Nanobody substitutions against an Aquificae diguanylate cyclase

A tyrosine stands out on this target's binding site, an aromatic ring on a helix otherwise rich in lysines and small polar side chains. The target is a diguanylate cyclase from Aquificae, possibly just one domain of it, and the binder is a nanobody. All structures here are models, and every verdict on binding comes from computation rather than measurement.

Target sequence: MRENVKITILKNLLEEVTKKYDYFLLQREKLLEETYKLSVTDELTGLYNRYYVLDRLENEIERALREKTSFSVVMLDLDNFKRINDKYGHLKGDEVLKKVADILKKHFRSYDVVARFGGDEFLILILSSESKNRIKKRLMDIRREIEKIFPEENLSVSFGIVTFPSDFKGLKNKDEIVRILISTVDSLMYKDKKKRKGML

Starting nanobody: EVQLVESGGGLVQAGGSLRLSCVASGITIADNAMAWYRQPPGNERDWVATITLFGTFYADSVKGRFTVSRDNAKNTLYLQMNSLEPEDTATYYCWDLQSKIWGQGTLVTVSS

Numbering is sequential along each chain, with no antibody scheme, so any residue numbered above 112 is the target's. The tyrosine is Y190, on the helical stretch from E176 to K194, and a loop from D167 to L171 lies alongside. The nanobody's CDR1 and CDR2 face the helix, framework residues Y37 and W47 reach the loop, and CDR3 touches both. Each trial is built on the running best, initially the starting nanobody.

1. The combination F54Y, Y58R and L97V is predicted to be neutral for binding. In CDR2, Y54 gains a hydrogen bond to D186 but gives up the phenylalanine's packing on Y190, while position 58 still only grazes E176. In CDR3, V97 keeps D167 and T184 but no longer reaches F168. Gains and losses may cancel, and the starting design stays.

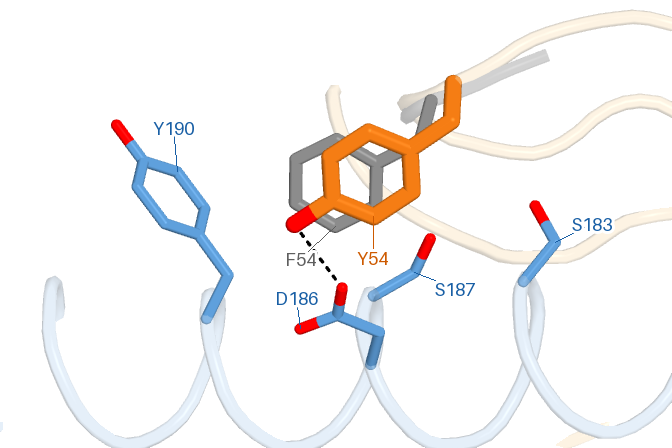
F54Y beside target D186, S187 and Y190, with the old side chain gray, the new one orange and target residues blue. Each close-up shows one of several predicted models, with close polar atoms joined by dashes; the description keeps to bonds found in a majority of the models.

2. Next to the running best, the L53R, F54Y, L97K variant is predicted to bind far worse. It cannot be placed reliably on the target. Since F54Y was tolerated in trial 1, suspicion falls on the new positive charges, which replace leucines lying against Y190 and against D167, F168 and T184.

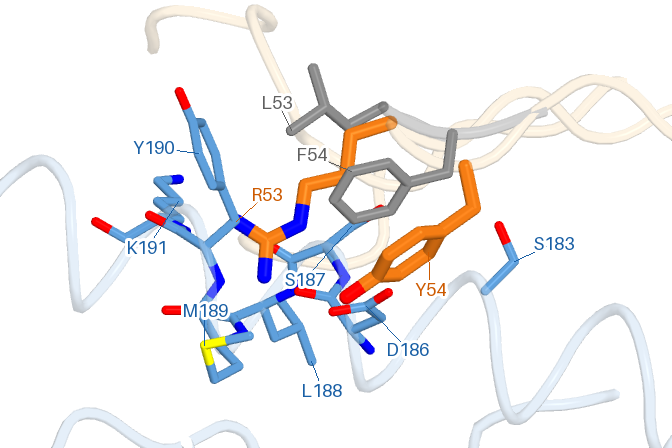
F54Y and L53R, overlaid on the earlier design's pose, near target S187, Y190 and K191.

3. Engineered into the running best, F57S greatly loosens predicted binding. The original CDR2 ring lies across R179, I180 and S183, and without it no convincing complex emerges. Serine is presumably too small and polar to cover that stretch of helix.

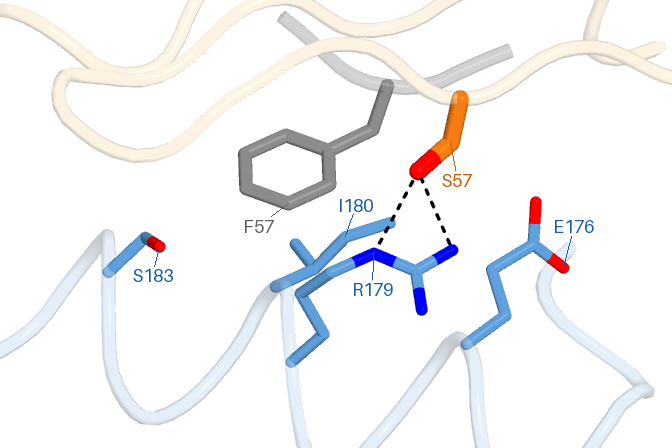
F57S with target R179, I180 and S183.

4. Consider L97A: relative to the running best, predicted affinity is sharply lowered. The leucine rests on D167, F168 and T184, between loop and helix, and the alanine variant finds no dependable pose. A methyl group probably leaves too much of that space empty.

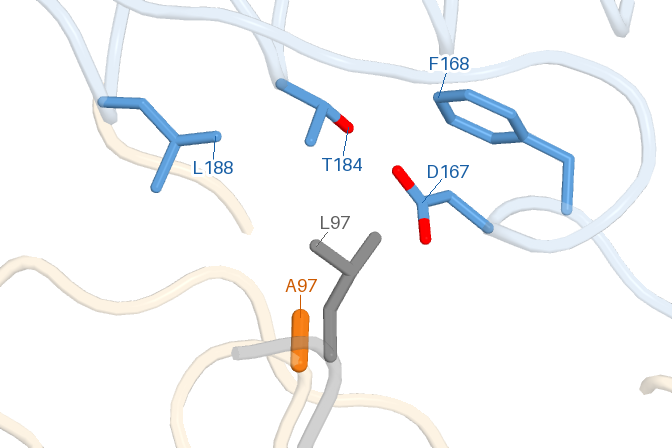
L97A, overlaid on the earlier design's pose, among target D167, F168 and T184.

5. The L53Y variant, compared with the running best, is judged equivalent in modelled binding. Y53 retains the backbone hydrogen bond to S187 and the packing on Y190, and adds a hydrogen bond to Y190. That extra bond brings no evident benefit, so leucine stays.

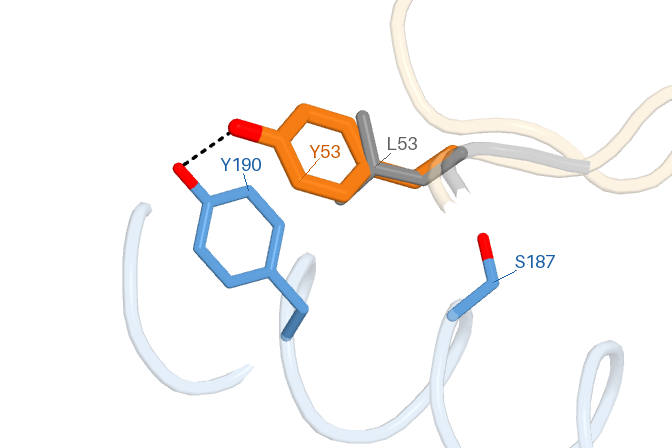
L53Y next to target S187 and Y190.

6. Together, D31E, G55A and F57N are predicted to hurt binding severely. No trustworthy pose remains. D31, in CDR1, had formed a salt bridge with K194, and G55 had only brushed S183. Losing the F57 ring could be explanation enough, given trial 3, though it is not isolated here.

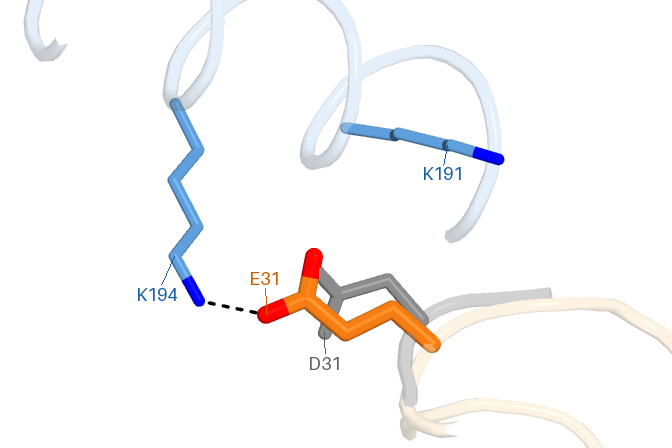
D31E near target K191 and K194.

7. Next to the running best, the K100N variant is predicted to bind better. The CDR3 lysine had a salt bridge to D167 but also sat near the positive K132, whereas asparagine makes no lasting contact. The framework salt bridge from K63 to E176 goes too. Relief from repulsion plausibly outweighs these losses, and K100N is carried forward.

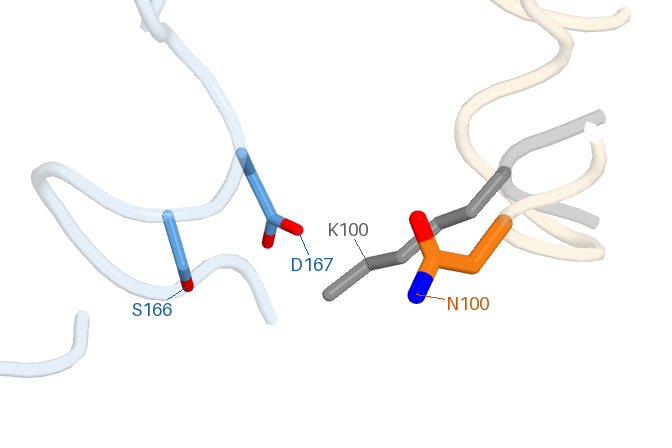
K100N beside target S166 and D167.

8. Introducing D31T, T52N and L97M greatly loosens modelled binding. T31 trades the K194 salt bridge for a hydrogen bond to K191, N52 hydrogen bonds to S183 and T184, and M97 touches D167, F168 and T184. The whole nanobody shifts, with Y37 moving from K169 to the backbone of S166 and D167. No single substitution can be blamed.

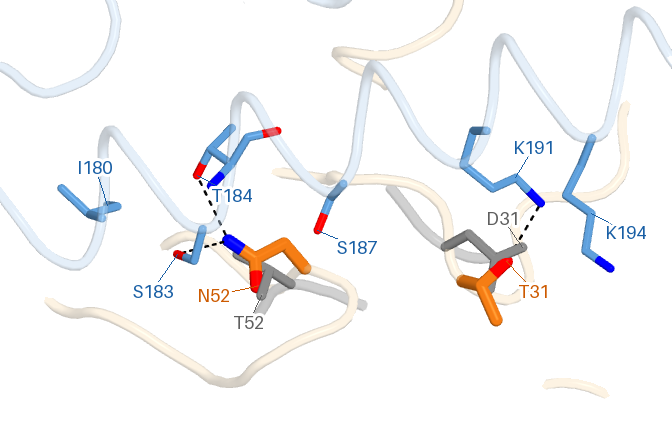
T52N and D31T with target S183, T184, K191 and K194.

9. Consider T52N, T56K and Q98E: predicted affinity rises above that of the running best. E98 keeps the glutamine's packing on L188 and gains a salt bridge to K191, a sensible match for this lysine-rich end of the helix. N52 hydrogen bonds to both S183 and T184, where threonine bonded only to S183, and K56 makes no persistent contact. L53 loses its backbone bond to S187. Credit cannot be divided, and all three are carried forward.

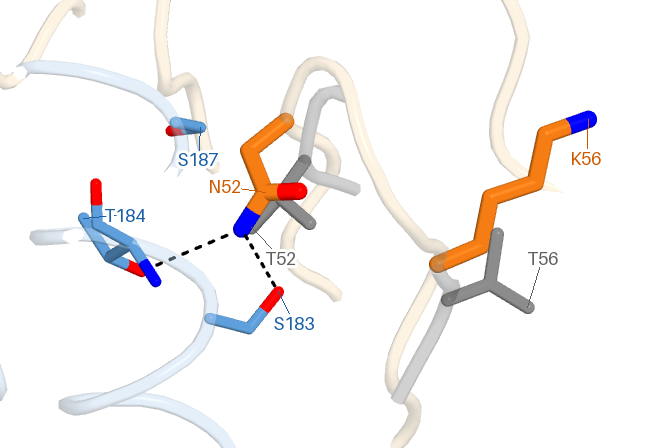
T52N and T56K with target S183, T184 and S187.

10. The D31V, L53D, L97D variant is judged far worse than the running best in computed binding. The model offers no credible complex. V31 cannot pair with K194, D53 puts a charge where leucine lay on Y190 and K191, and D97 would face the equally negative D167. Any of these could contribute.

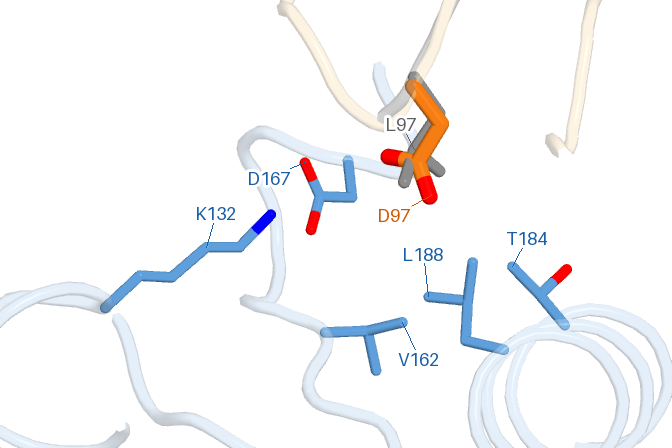
L97D, overlaid on the earlier design's pose, near target D167, T184 and L188.

11. The combination A30V, F54Y and L97F is predicted to hurt binding badly. There is no reliable pose to inspect. A30 had only skimmed K191, and F54Y has been tolerated before, so my guess is that a rigid ring fits poorly at 97, beside D167.

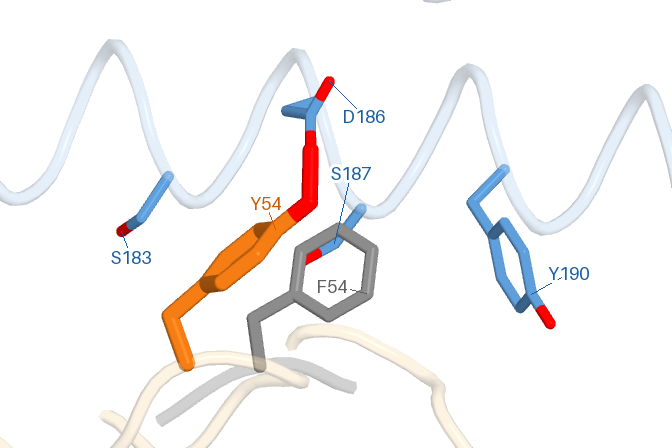
F54Y near target D186, S187 and Y190.

12. Next to the running best, the F54L, G55N, L97Y variant is predicted to bind far worse. L54 loses Y190, and N52 loses its hydrogen bond to T184. On the other hand, N55 bonds to S183, and Y97 reaches F168 and T184 as well as D167. The contacts alone do not explain so large a drop.

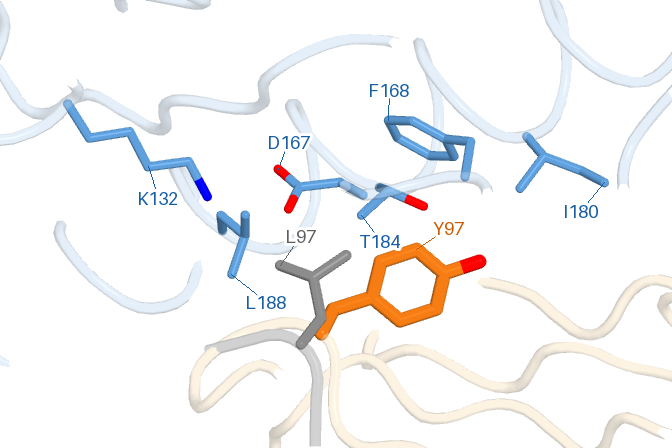
L97Y among target D167, F168 and T184.

13. Engineered into the running best, A33V, G55A and Y58Q tighten predicted binding. In CDR1, A33 had hardly reached T184, whereas valine settles against T184 and L188. Positions 55 and 58 remain marginal, near S183 and E176. L53 regains its backbone bond to S187, and N52 swaps T184 for the backbone of S183. Better nonpolar filling by V33 is the likeliest cause, although it is not tested alone. All three are carried forward.

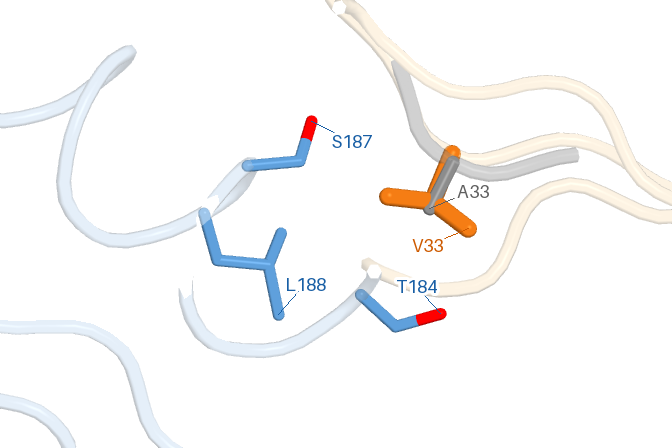
A33V with target T184, S187 and L188.

14. Consider V33D, F54Y and F57Y: predicted affinity falls far below that of the running best. D33 hydrogen bonds to S187 but abandons T184 and L188. Y54 again lacks the Y190 packing, and Y57 bonds to S183 while losing R179. Polar bonds seem a poor exchange for this packing.

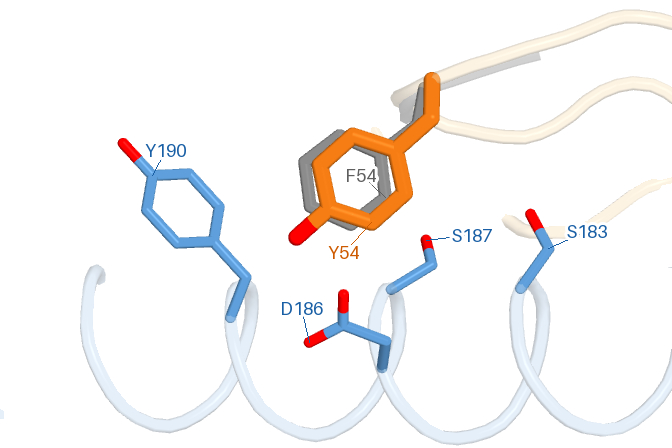
F54Y against target D186, S187 and Y190.

15. The D31S, F54T, F57L variant is judged worse than the running best in modelled binding. S31 hydrogen bonds to K191 and touches L200, but loses the K194 salt bridge. T54 keeps only Y190, and L57 holds R179 and I180 without S183. The smaller side chains appear to cover too little helix.

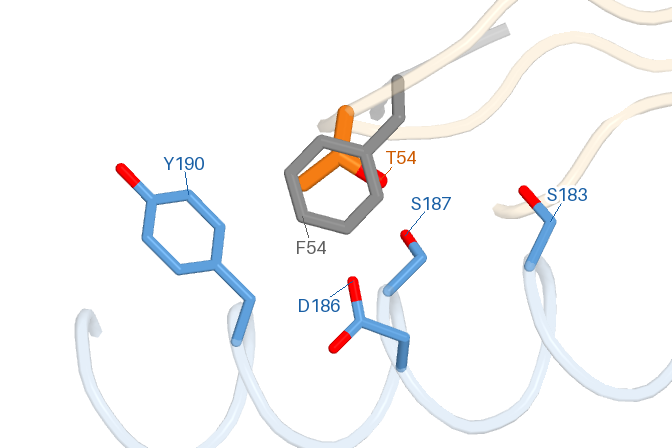
F54T beside target D186, S187 and Y190.

16. The L97R substitution is predicted to hurt binding severely. Leucine packs on D167 in the running best, and although arginine could in principle pair with that aspartate, no believable pose results. Its length and charge probably suit this spot poorly, with target K132 also nearby.

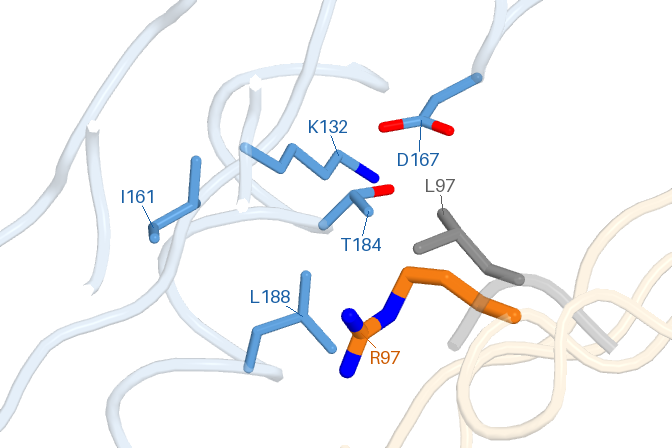
L97R, overlaid on the earlier design's pose, near target K132, D167 and T184.

17. Next to the running best, the F57I variant is predicted to bind worse. Isoleucine keeps I180 but loses R179 and S183, and a new backbone hydrogen bond from D60 to E176 does not compensate. Nonpolar character alone seems insufficient, so the ring's breadth probably matters.

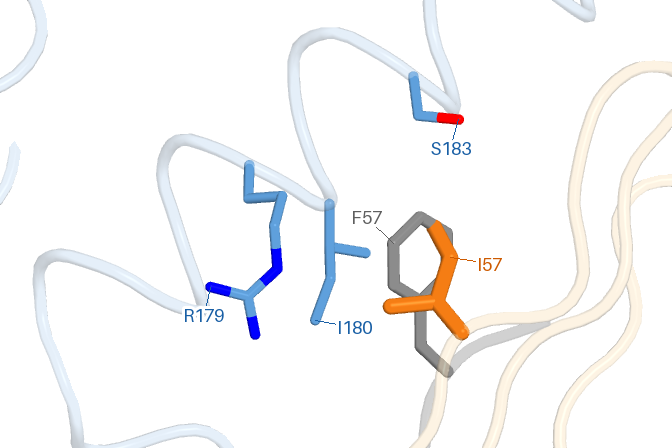
F57I with target R179, I180 and S183.

18. Introducing D31T, A55N and F57V greatly loosens predicted binding. T31 bonds to K191 at the expense of the K194 salt bridge, N55 bonds to S183, and V57 touches only I180. Lost helix coverage and lost charge pairing may both contribute.

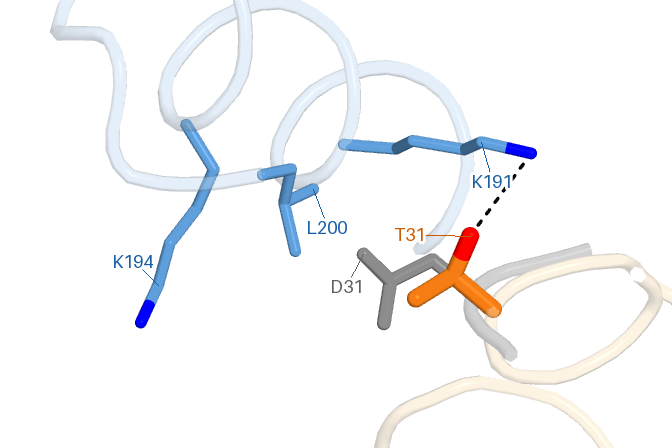
D31T near target K191, K194 and L200.

The overall best is the design from trial 13, carrying A33V, T52N, G55A, T56K, Y58Q, Q98E and K100N. Its modelled interface is confident, and it is predicted to bind far better than the starting nanobody.

Final nanobody: EVQLVESGGGLVQAGGSLRLSCVASGITIADNVMAWYRQPPGNERDWVATINLFAKFQADSVKGRFTVSRDNAKNTLYLQMNSLEPEDTATYYCWDLESNIWGQGTLVTVSS

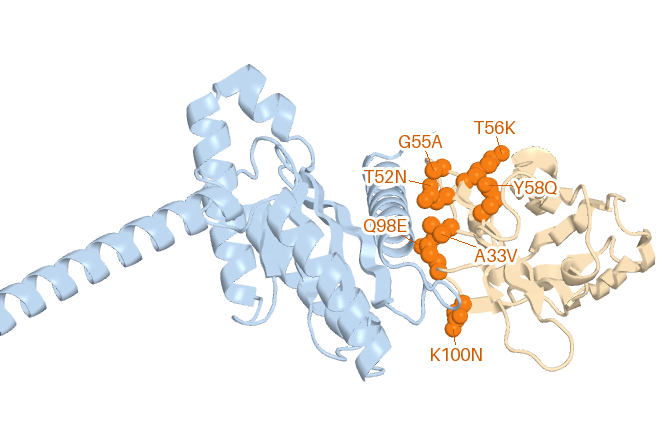
The final complex, with the target pale blue, the binder pale orange and side chains that differ from the start as orange spheres.

For this target, the predictions favor nonpolar coverage of the helix with acidic residues near its lysines. The clearest preferences are phenylalanine at binder position 57, across R179, I180 and S183, and a medium, branched aliphatic residue at 97, beside D167. Leucine serves there, and valine is tolerated in one combination. Position 53 accepts leucine or tyrosine against Y190.

With less certainty, since these are tested only in combinations, the predictions favor F54 on D186, S187 and Y190, V33 on T184 and L188, N52 bonding to S183, and D31 and E98 pairing with K194 and K191. Framework Y37 and W47 hold the loop side in the model but are never varied.

The predictions argue against small or polar residues at 57, against tiny, charged or aromatic residues at 97, and against lysine at 100 near target K132, where neutral asparagine does better. They also give little reason to trade packing for an extra hydrogen bond.